A valine on a short strand near the N-terminus stands out in this largely helical site on the large ribosomal subunit protein uL29 from Leptonema. The binder facing it is a nanobody of 125 residues.

Target sequence: MATKVKMKDLSSADLQNQLESLRTELREARFQFGITRTITNPARVRKAKKDISRILTLLHERNRKGSN

Starting nanobody: QVQLVETGGGLVQAGGSLRLSCAASGRIPIPPIMAWFRQAPGTEREFVALITVSGKTYYADSVKGRFVISRDNDKNMAYLQMNSLKSEDTAIYYCGAVHYISEDFEPIERNFDYWGQGTQVTVSS

In silico complex, binder last:
Amino acid sequence: MATKVKMKDLSSADLQNQLESLRTELREARFQFGITRTITNPARVRKAKKDISRILTLLHERNRKGSN
Amino acid sequence: QVQLVETGGGLVQAGGSLRLSCAASGRIPIPPIMAWFRQAPGTEREFVALITVSGKTYYADSVKGRFVISRDNDKNMAYLQMNSLKSEDTAIYYCGAVHYISEDFEPIERNFDYWGQGTQVTVSS
């Protein structure tokens, strides 16, 4: 049976770390596009943006509920 | 780029213990999520254990209660303490890393961004 790790079960500290990692990845992709005029992995860029949005939603919900 | 180097493999008798280390180096502005996998001849690389940056741990059923994953974020190290070793634990053990977990993340080989070269663990009967 495959183990799953759910984003919603991560600590707020883990979510903040992931947010910074994803933002760094997007900054690097934008920099490389400015140099090469190609996007090396467009699907990964789209997924990163989607994951950022989900992380922000989870963090916002936790702030509204008092940092659970 | 992140480089991973495993150490600590070797030959050990059944019932014994061994501790693996994985050093992460390179450009690491934010510590990655780290995991151990293993591969025996004729099999696919199988999940062993995962540890998040904050220290949450996940284990494959086959090693739960015997193996303990840990990390030192200041040193960018992950460790795998393997106790009560069995012959079926014989494999090449690989350290893997990923910077973030997507929704409903499965800890399978293709979902990790970086891999070490592996270290052989051989458990003799």

Residues are numbered sequentially along each chain, not by an antibody scheme, and every substitution is in the binder. All structures and binding effects here come from computation rather than measurement.

## Trial 1: D113R

Problem: What does reversing a CDR3 charge with D113R do?

Solution: It is predicted to be neutral, and the starting design stays. D113 forms a salt bridge with target R44, whereas arginine finds no steady partner. The bridge appears dispensable.

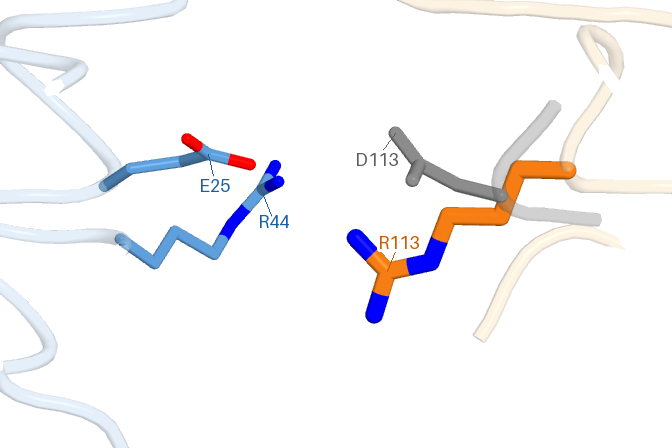
D113R near target E25 and R44, with the old side chain gray, the new one orange and target residues blue. The close-ups each come from a single predicted structure, whose polar contacts are dashed; the text goes by what most predictions agree on, which may be fewer bonds.

## Trial 2: V53I and P107S

Problem: How do V53I in CDR2 and P107S in CDR3 fare together?

Solution: Predicted affinity decreases, so both are dropped. Originally, the V53 backbone hydrogen-bonds to target D14 and P107 rests against target T3. The variant cannot be placed reliably, leaving its contacts and the responsible substitution unknown.

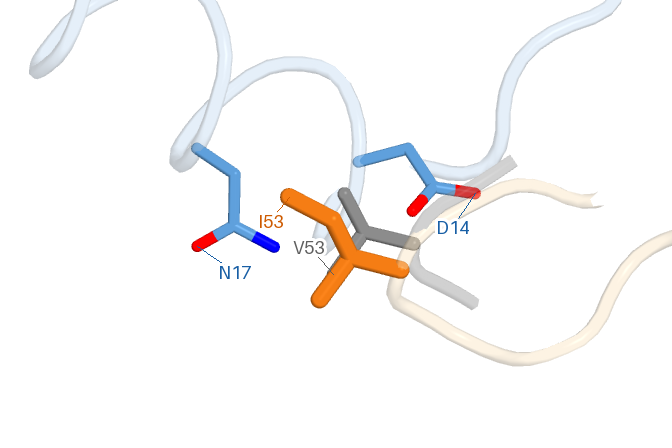
V53I with target D14 and N17.

## Trial 3: D104G

Problem: What happens when D104G removes a CDR3 side chain?

Solution: The change is predicted to be tolerated, without gain, and is not kept. The salt bridge to target K6 disappears, and glycine only grazes target V5. A new hydrogen bond from binder S102 to target D51 may compensate.

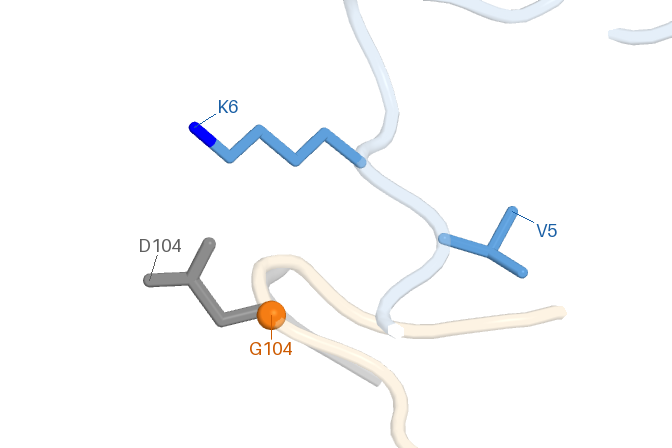
D104G with target V5 and K6.

## Trial 4: H99P

Problem: How does the rigid ring introduced by H99P suit CDR3?

Solution: It is predicted to be beneficial and joins the best design so far. Histidine merely brushes target Q18 and S21, while P99 makes a backbone hydrogen bond to S21. Binder Y100 also gains contact with target E25, and binder E103 pairs backbones with target M7. Proline restricts the backbone, so it may hold the loop in a suitable shape.

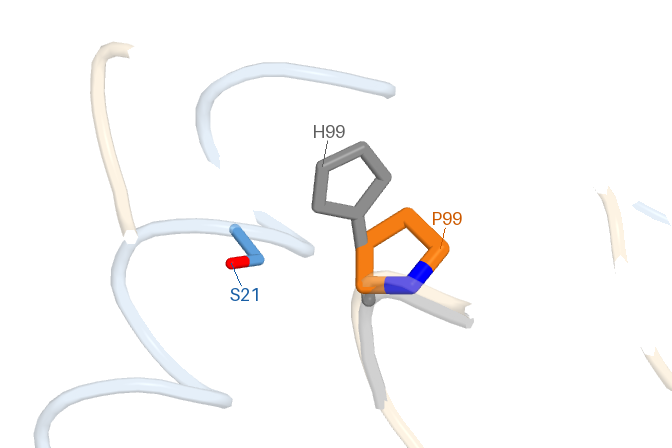
H99P with target S21.

## Trial 5: K56I and E106R

Problem: What follows from combining K56I in CDR2 with E106R in CDR3?

Solution: This variant is expected to be a stronger binder, and both substitutions are carried forward. K56 hydrogen-bonds to the backbone of target D9; isoleucine instead lies against target L10 and S11. Position 106 touches target K4 with either side chain, and binder E103 loses its backbone bond to target M7. Nonpolar contact with L10 is a plausible source of the gain, but neither substitution is tested alone.

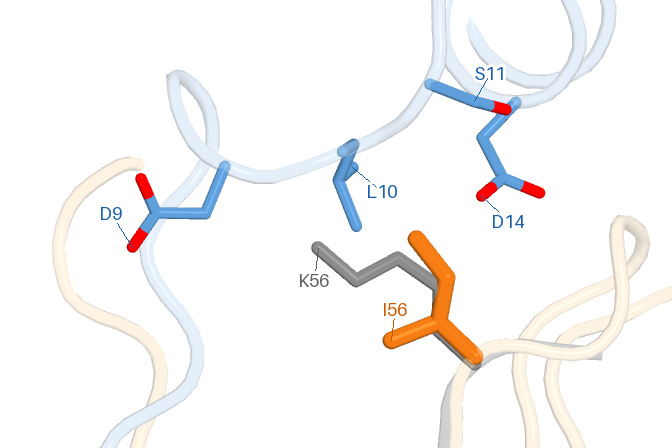
K56I with target D9, L10, S11 and D14.

## Trial 6: I30R and I101E

Problem: What is the effect of two new charges, I30R in CDR1 and I101E in CDR3?

Solution: The pair is predicted to be strongly deleterious and is discarded. I30 lies along target N17 and E20, while I101 nestles against target V5 and L10 and bonds through its backbone to target Q18. The variant has no trustworthy placement. Burying glutamate among nonpolar side chains could be costly, though the arginine may also contribute.

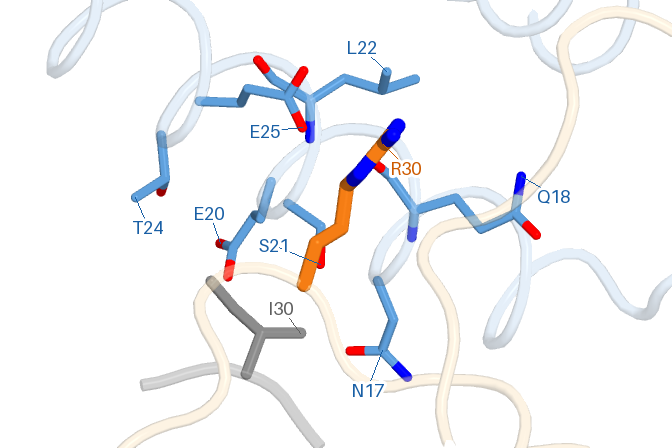
I30R overlaid on the earlier design's pose, with target residues including N17, E20 and S21.

## Trial 7: Y58W and F105V

Problem: How does the design respond to Y58W in CDR2 with F105V in CDR3?

Solution: Predicted affinity decreases, and neither is kept. Tryptophan extends the tyrosine's contact with target V5 to target T3, D9 and L10. V105 retains the backbone hydrogen bond to V5 but loses the phenylalanine's side-chain contact, and binder P107 leaves T3. The broader reach of W58 may not offset these losses, or its bulk may itself fit poorly.

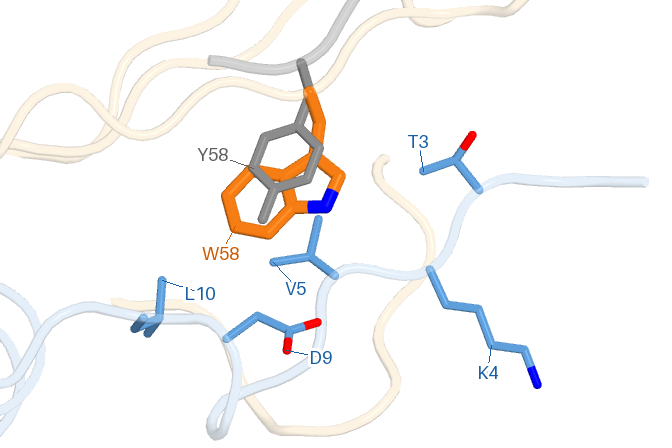
Y58W with target T3, K4, V5, D9 and L10.

## Trial 8: I30V

Problem: Does trimming a CDR1 side chain with I30V matter?

Solution: Predicted affinity is essentially unchanged, so isoleucine stays. Valine keeps the contacts with target N17 and E20 and adds target S21. Either branched nonpolar side chain seems able to cover this stretch of helix.

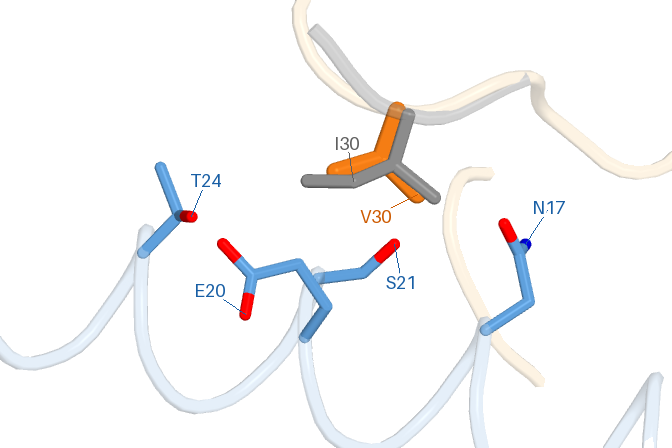
I30V with target N17, E20, S21 and T24.

## Trial 9: I33P and I101L

Problem: What comes of I33P in CDR1 together with I101L in CDR3?

Solution: The pair is predicted to be advantageous, and both enter the best design so far. Position 33 only skims target Q18 before and after. L101 keeps the isoleucine's contact with target V5 and backbone bond to Q18, but no longer lies against target L10.

Nearby, binder Y100 gives up target E25 and R44 and meets target M7, while binder P99 engages target S21 and E25. This resettling of CDR3 may explain the gain, which cannot be assigned to either substitution.

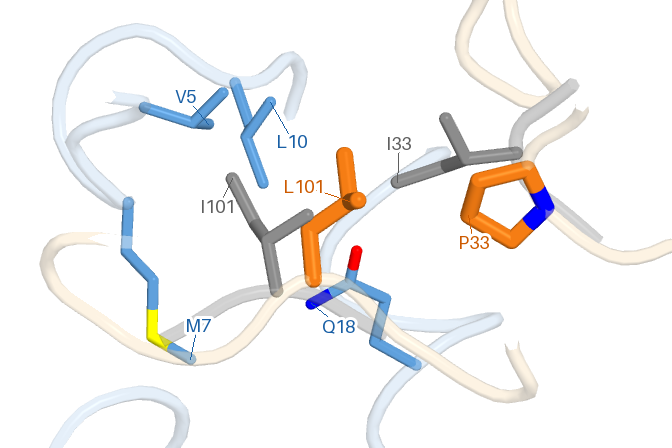
I101L and I33P with target V5, M7, L10 and Q18.

## Trial 10: S102Y and F105L

Problem: How do the CDR3 substitutions S102Y and F105L perform?

Solution: The result is expected to be a weaker binder and is set aside. Serine makes only glancing contacts, whereas Y102 leans on target K47. Leucine preserves the phenylalanine's backbone and side-chain contacts with target V5. However, binder F47 loses target T3, Y58 loses target V5 and P99 loses target E25, suggesting that the wider fit is disturbed.

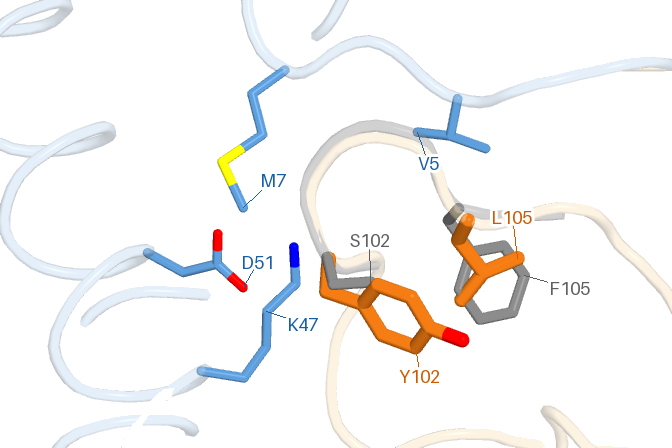
F105L and S102Y with target V5, M7, K47 and D51.

## Trial 11: T52Y and F105E

Problem: What does T52Y in CDR2 do alongside F105E in CDR3?

Solution: Together they are predicted to be deleterious, and neither is adopted. Y52 touches target V5, L10 and D14 but lacks the threonine's hydrogen bond to D14. E105 keeps the backbone bond to V5 and trades side-chain contact there for a salt bridge with target K47. Binder Y100 also loses its contact with target M7 and its bond to target D51. The new bridge apparently cannot repay these losses.

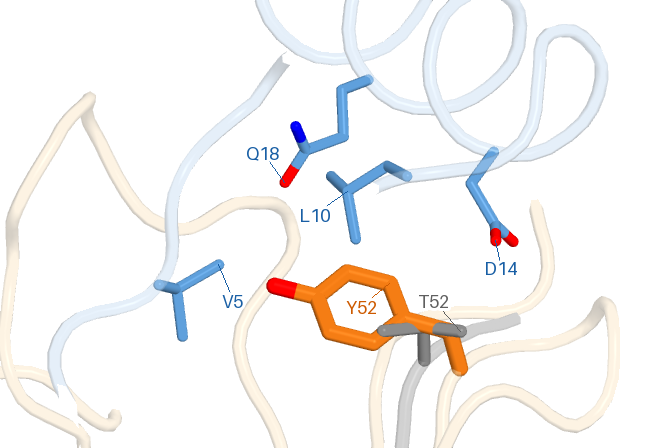
T52Y with target V5, L10, D14 and Q18.

## Trial 12: S102L and F105W

Problem: What happens when S102L and F105W enlarge two CDR3 side chains?

Solution: Predicted affinity decreases sharply, and both are rejected. L102 presses against target D51, which serine hardly touches, while W105 keeps the phenylalanine's contacts with target V5. Binder Y100 loses its contact with target M7 and its bond to D51, returning to target E25 and R44. Added bulk may displace it, though the contacts do not fully explain so large a drop.

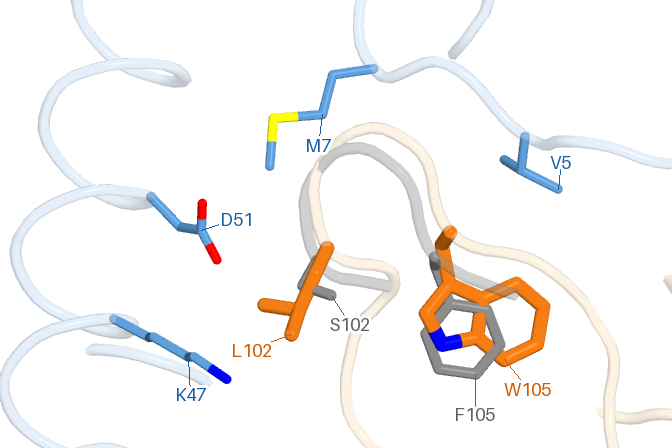
F105W and S102L with target V5, M7, K47 and D51.

## Trial 13: Y100V and L101Y

Problem: What if Y100V and L101Y shift the tyrosine one place along CDR3?

Solution: The pair is predicted to be severely damaging and is not retained. Y100 spans target M7, Q18, L22 and D51, hydrogen-bonding to the last; valine reaches only target S21 and L22. Y101 keeps the leucine's contacts and adds side-chain contact with target L10 and Q18. The lost reach at 100 is a likely cause, although crowding at 101 is also possible.

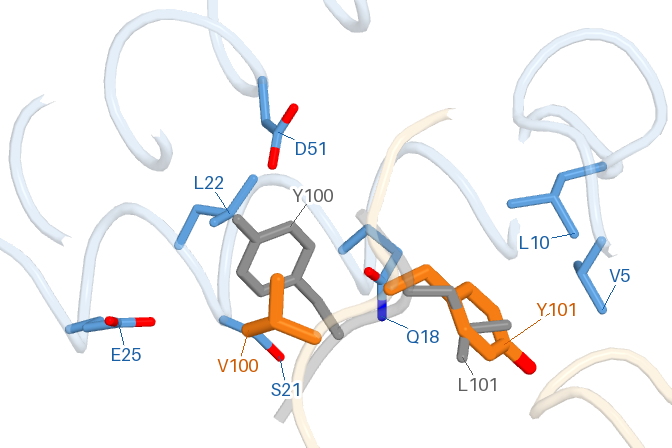
Y100V and L101Y with target residues including V5, L10, Q18, L22 and D51.

## Trial 14: P107V

Problem: How does replacing a CDR3 proline, through P107V, affect the design?

Solution: The effect is predicted to be neutral, and proline stays. Valine still touches target T3 and, having the backbone NH that proline lacks, also hydrogen-bonds to the T3 backbone. Meanwhile binder L101 and F105 lose side-chain contact with target V5, perhaps cancelling the benefit.

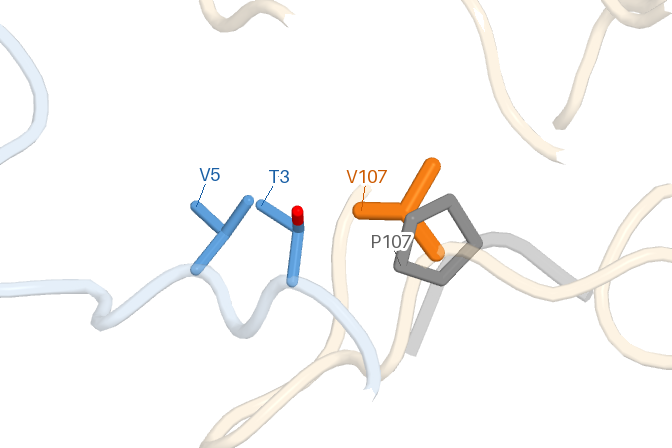
P107V with target T3 and V5.

## Trial 15: Y100E

Problem: What does an acidic side chain do in CDR3 with Y100E?

Solution: This design is expected to be a weaker binder, so tyrosine remains. Glutamate still touches target Q18 and L22 and hydrogen-bonds to target S21, but loses target M7 and D51 and brings negative charge close to target E25. As with valine, the result suggests that this position needs the tyrosine's reach, with repulsion a possible extra cost here.

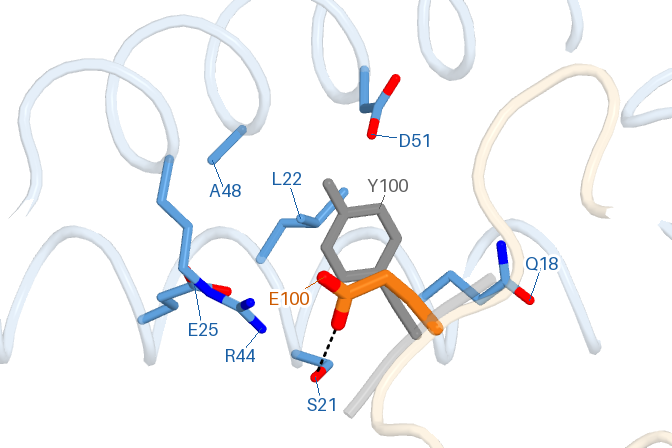
Y100E with target residues including Q18, S21, L22, E25 and D51.

## Trial 16: F105Q and D113Q

Problem: How do two glutamines in CDR3, F105Q and D113Q, fare?

Solution: They are predicted to be damaging and are left out. Q105 keeps only the backbone bond to target V5, and binder F47 and Y58 lose their contacts with the same target strand. Q113 removes a like-charge encounter with target E25 but also the salt bridge to target R44. Since D113R is predicted to be neutral in the starting design, F105Q is the likelier, though unproven, cause.

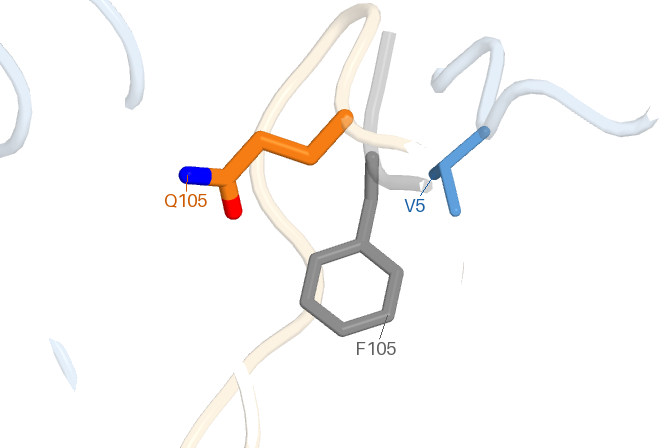
F105Q with target V5.

## Trial 17: D104Q

Problem: What is the result of removing a CDR3 charge with D104Q?

Solution: Predicted affinity holds about level, and aspartate is retained. Glutamine loses the salt bridge to target K6, hydrogen-bonds to target K4 and preserves backbone pairing with target V5. Together with the glycine result, this suggests that the side chain at 104 matters little.

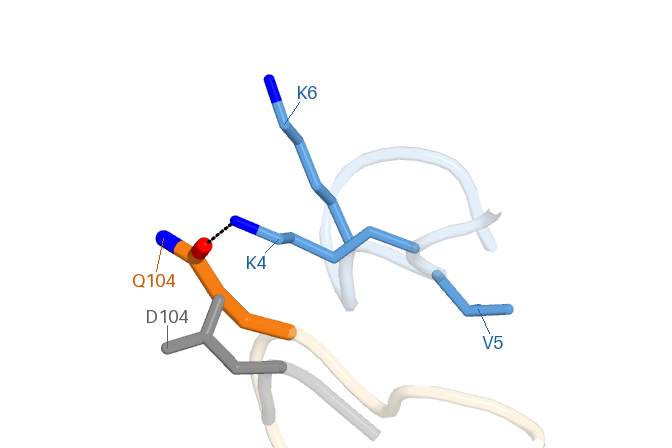
D104Q with target K4, V5 and K6.

## Trial 18: L50Y and D113H

Problem: What is the effect of L50Y in CDR2 with D113H in CDR3?

Solution: Predicted affinity decreases, and neither is carried forward. Y50 sits against target V5, which leucine scarcely reaches, while binder Y58 loses V5 and F47 loses target T3. Histidine gives up the salt bridge to target R44. Because that bridge seems dispensable in trial 1, crowding by Y50 is a plausible explanation, but it is not isolated.

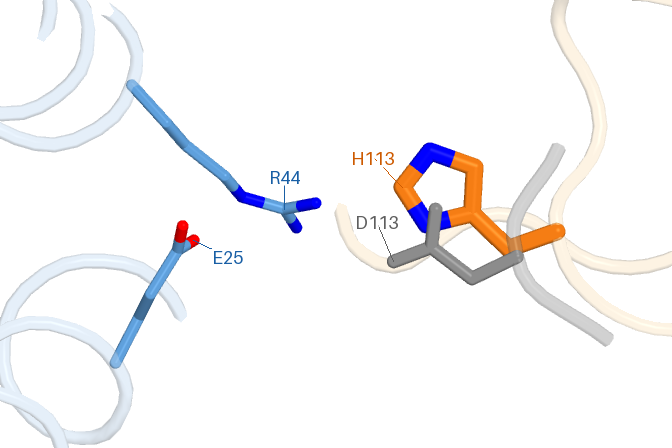
D113H with target E25 and R44.

## What this target wants

The best design overall comes from trial 9 and carries I33P, K56I, H99P, I101L and E106R. It is expected to be a much stronger binder than the start, and its interface is modelled with confidence.

Final nanobody: QVQLVETGGGLVQAGGSLRLSCAASGRIPIPPPMAWFRQAPGTEREFVALITVSGITYYADSVKGRFVISRDNDKNMAYLQMNSLKSEDTAIYYCGAVPYLSEDFRPIERNFDYWGQGTQVTVSS

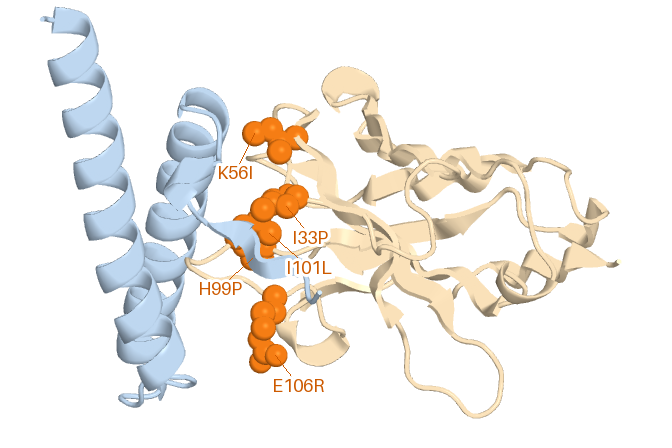
The final complex, with the target pale blue, the binder pale orange and side chains that differ from the start as orange spheres.

The predictions favor a CDR3 that pairs its backbone with the target's N-terminal strand and reaches across to the helices. In the binder, that means proline at 99, tyrosine at 100 spanning target M7, Q18, L22 and D51, and a medium nonpolar side chain at 101 beside target V5. Phenylalanine at 105 and small serine at 102 look worth keeping: every variant replacing them has lower predicted affinity, although each carries a second substitution.

In CDR2, the favored arrangement has T52, S54 and the V53 backbone hydrogen-bonding to target D14, with I56 against target L10 and S11. Binder F47 and Y58 cover the target strand. In CDR1, isoleucine or valine suits position 30. P33 and R106 belong to favored pairs, but their own contributions are unknown.

Binder positions 104, 107 and 113 each accept substitution with little predicted change, and the salt bridges from 104 and 113 appear optional. The predictions argue against shrinking Y100 or making it acidic and, less directly, against burying charge at 101 or adding bulk around target V5.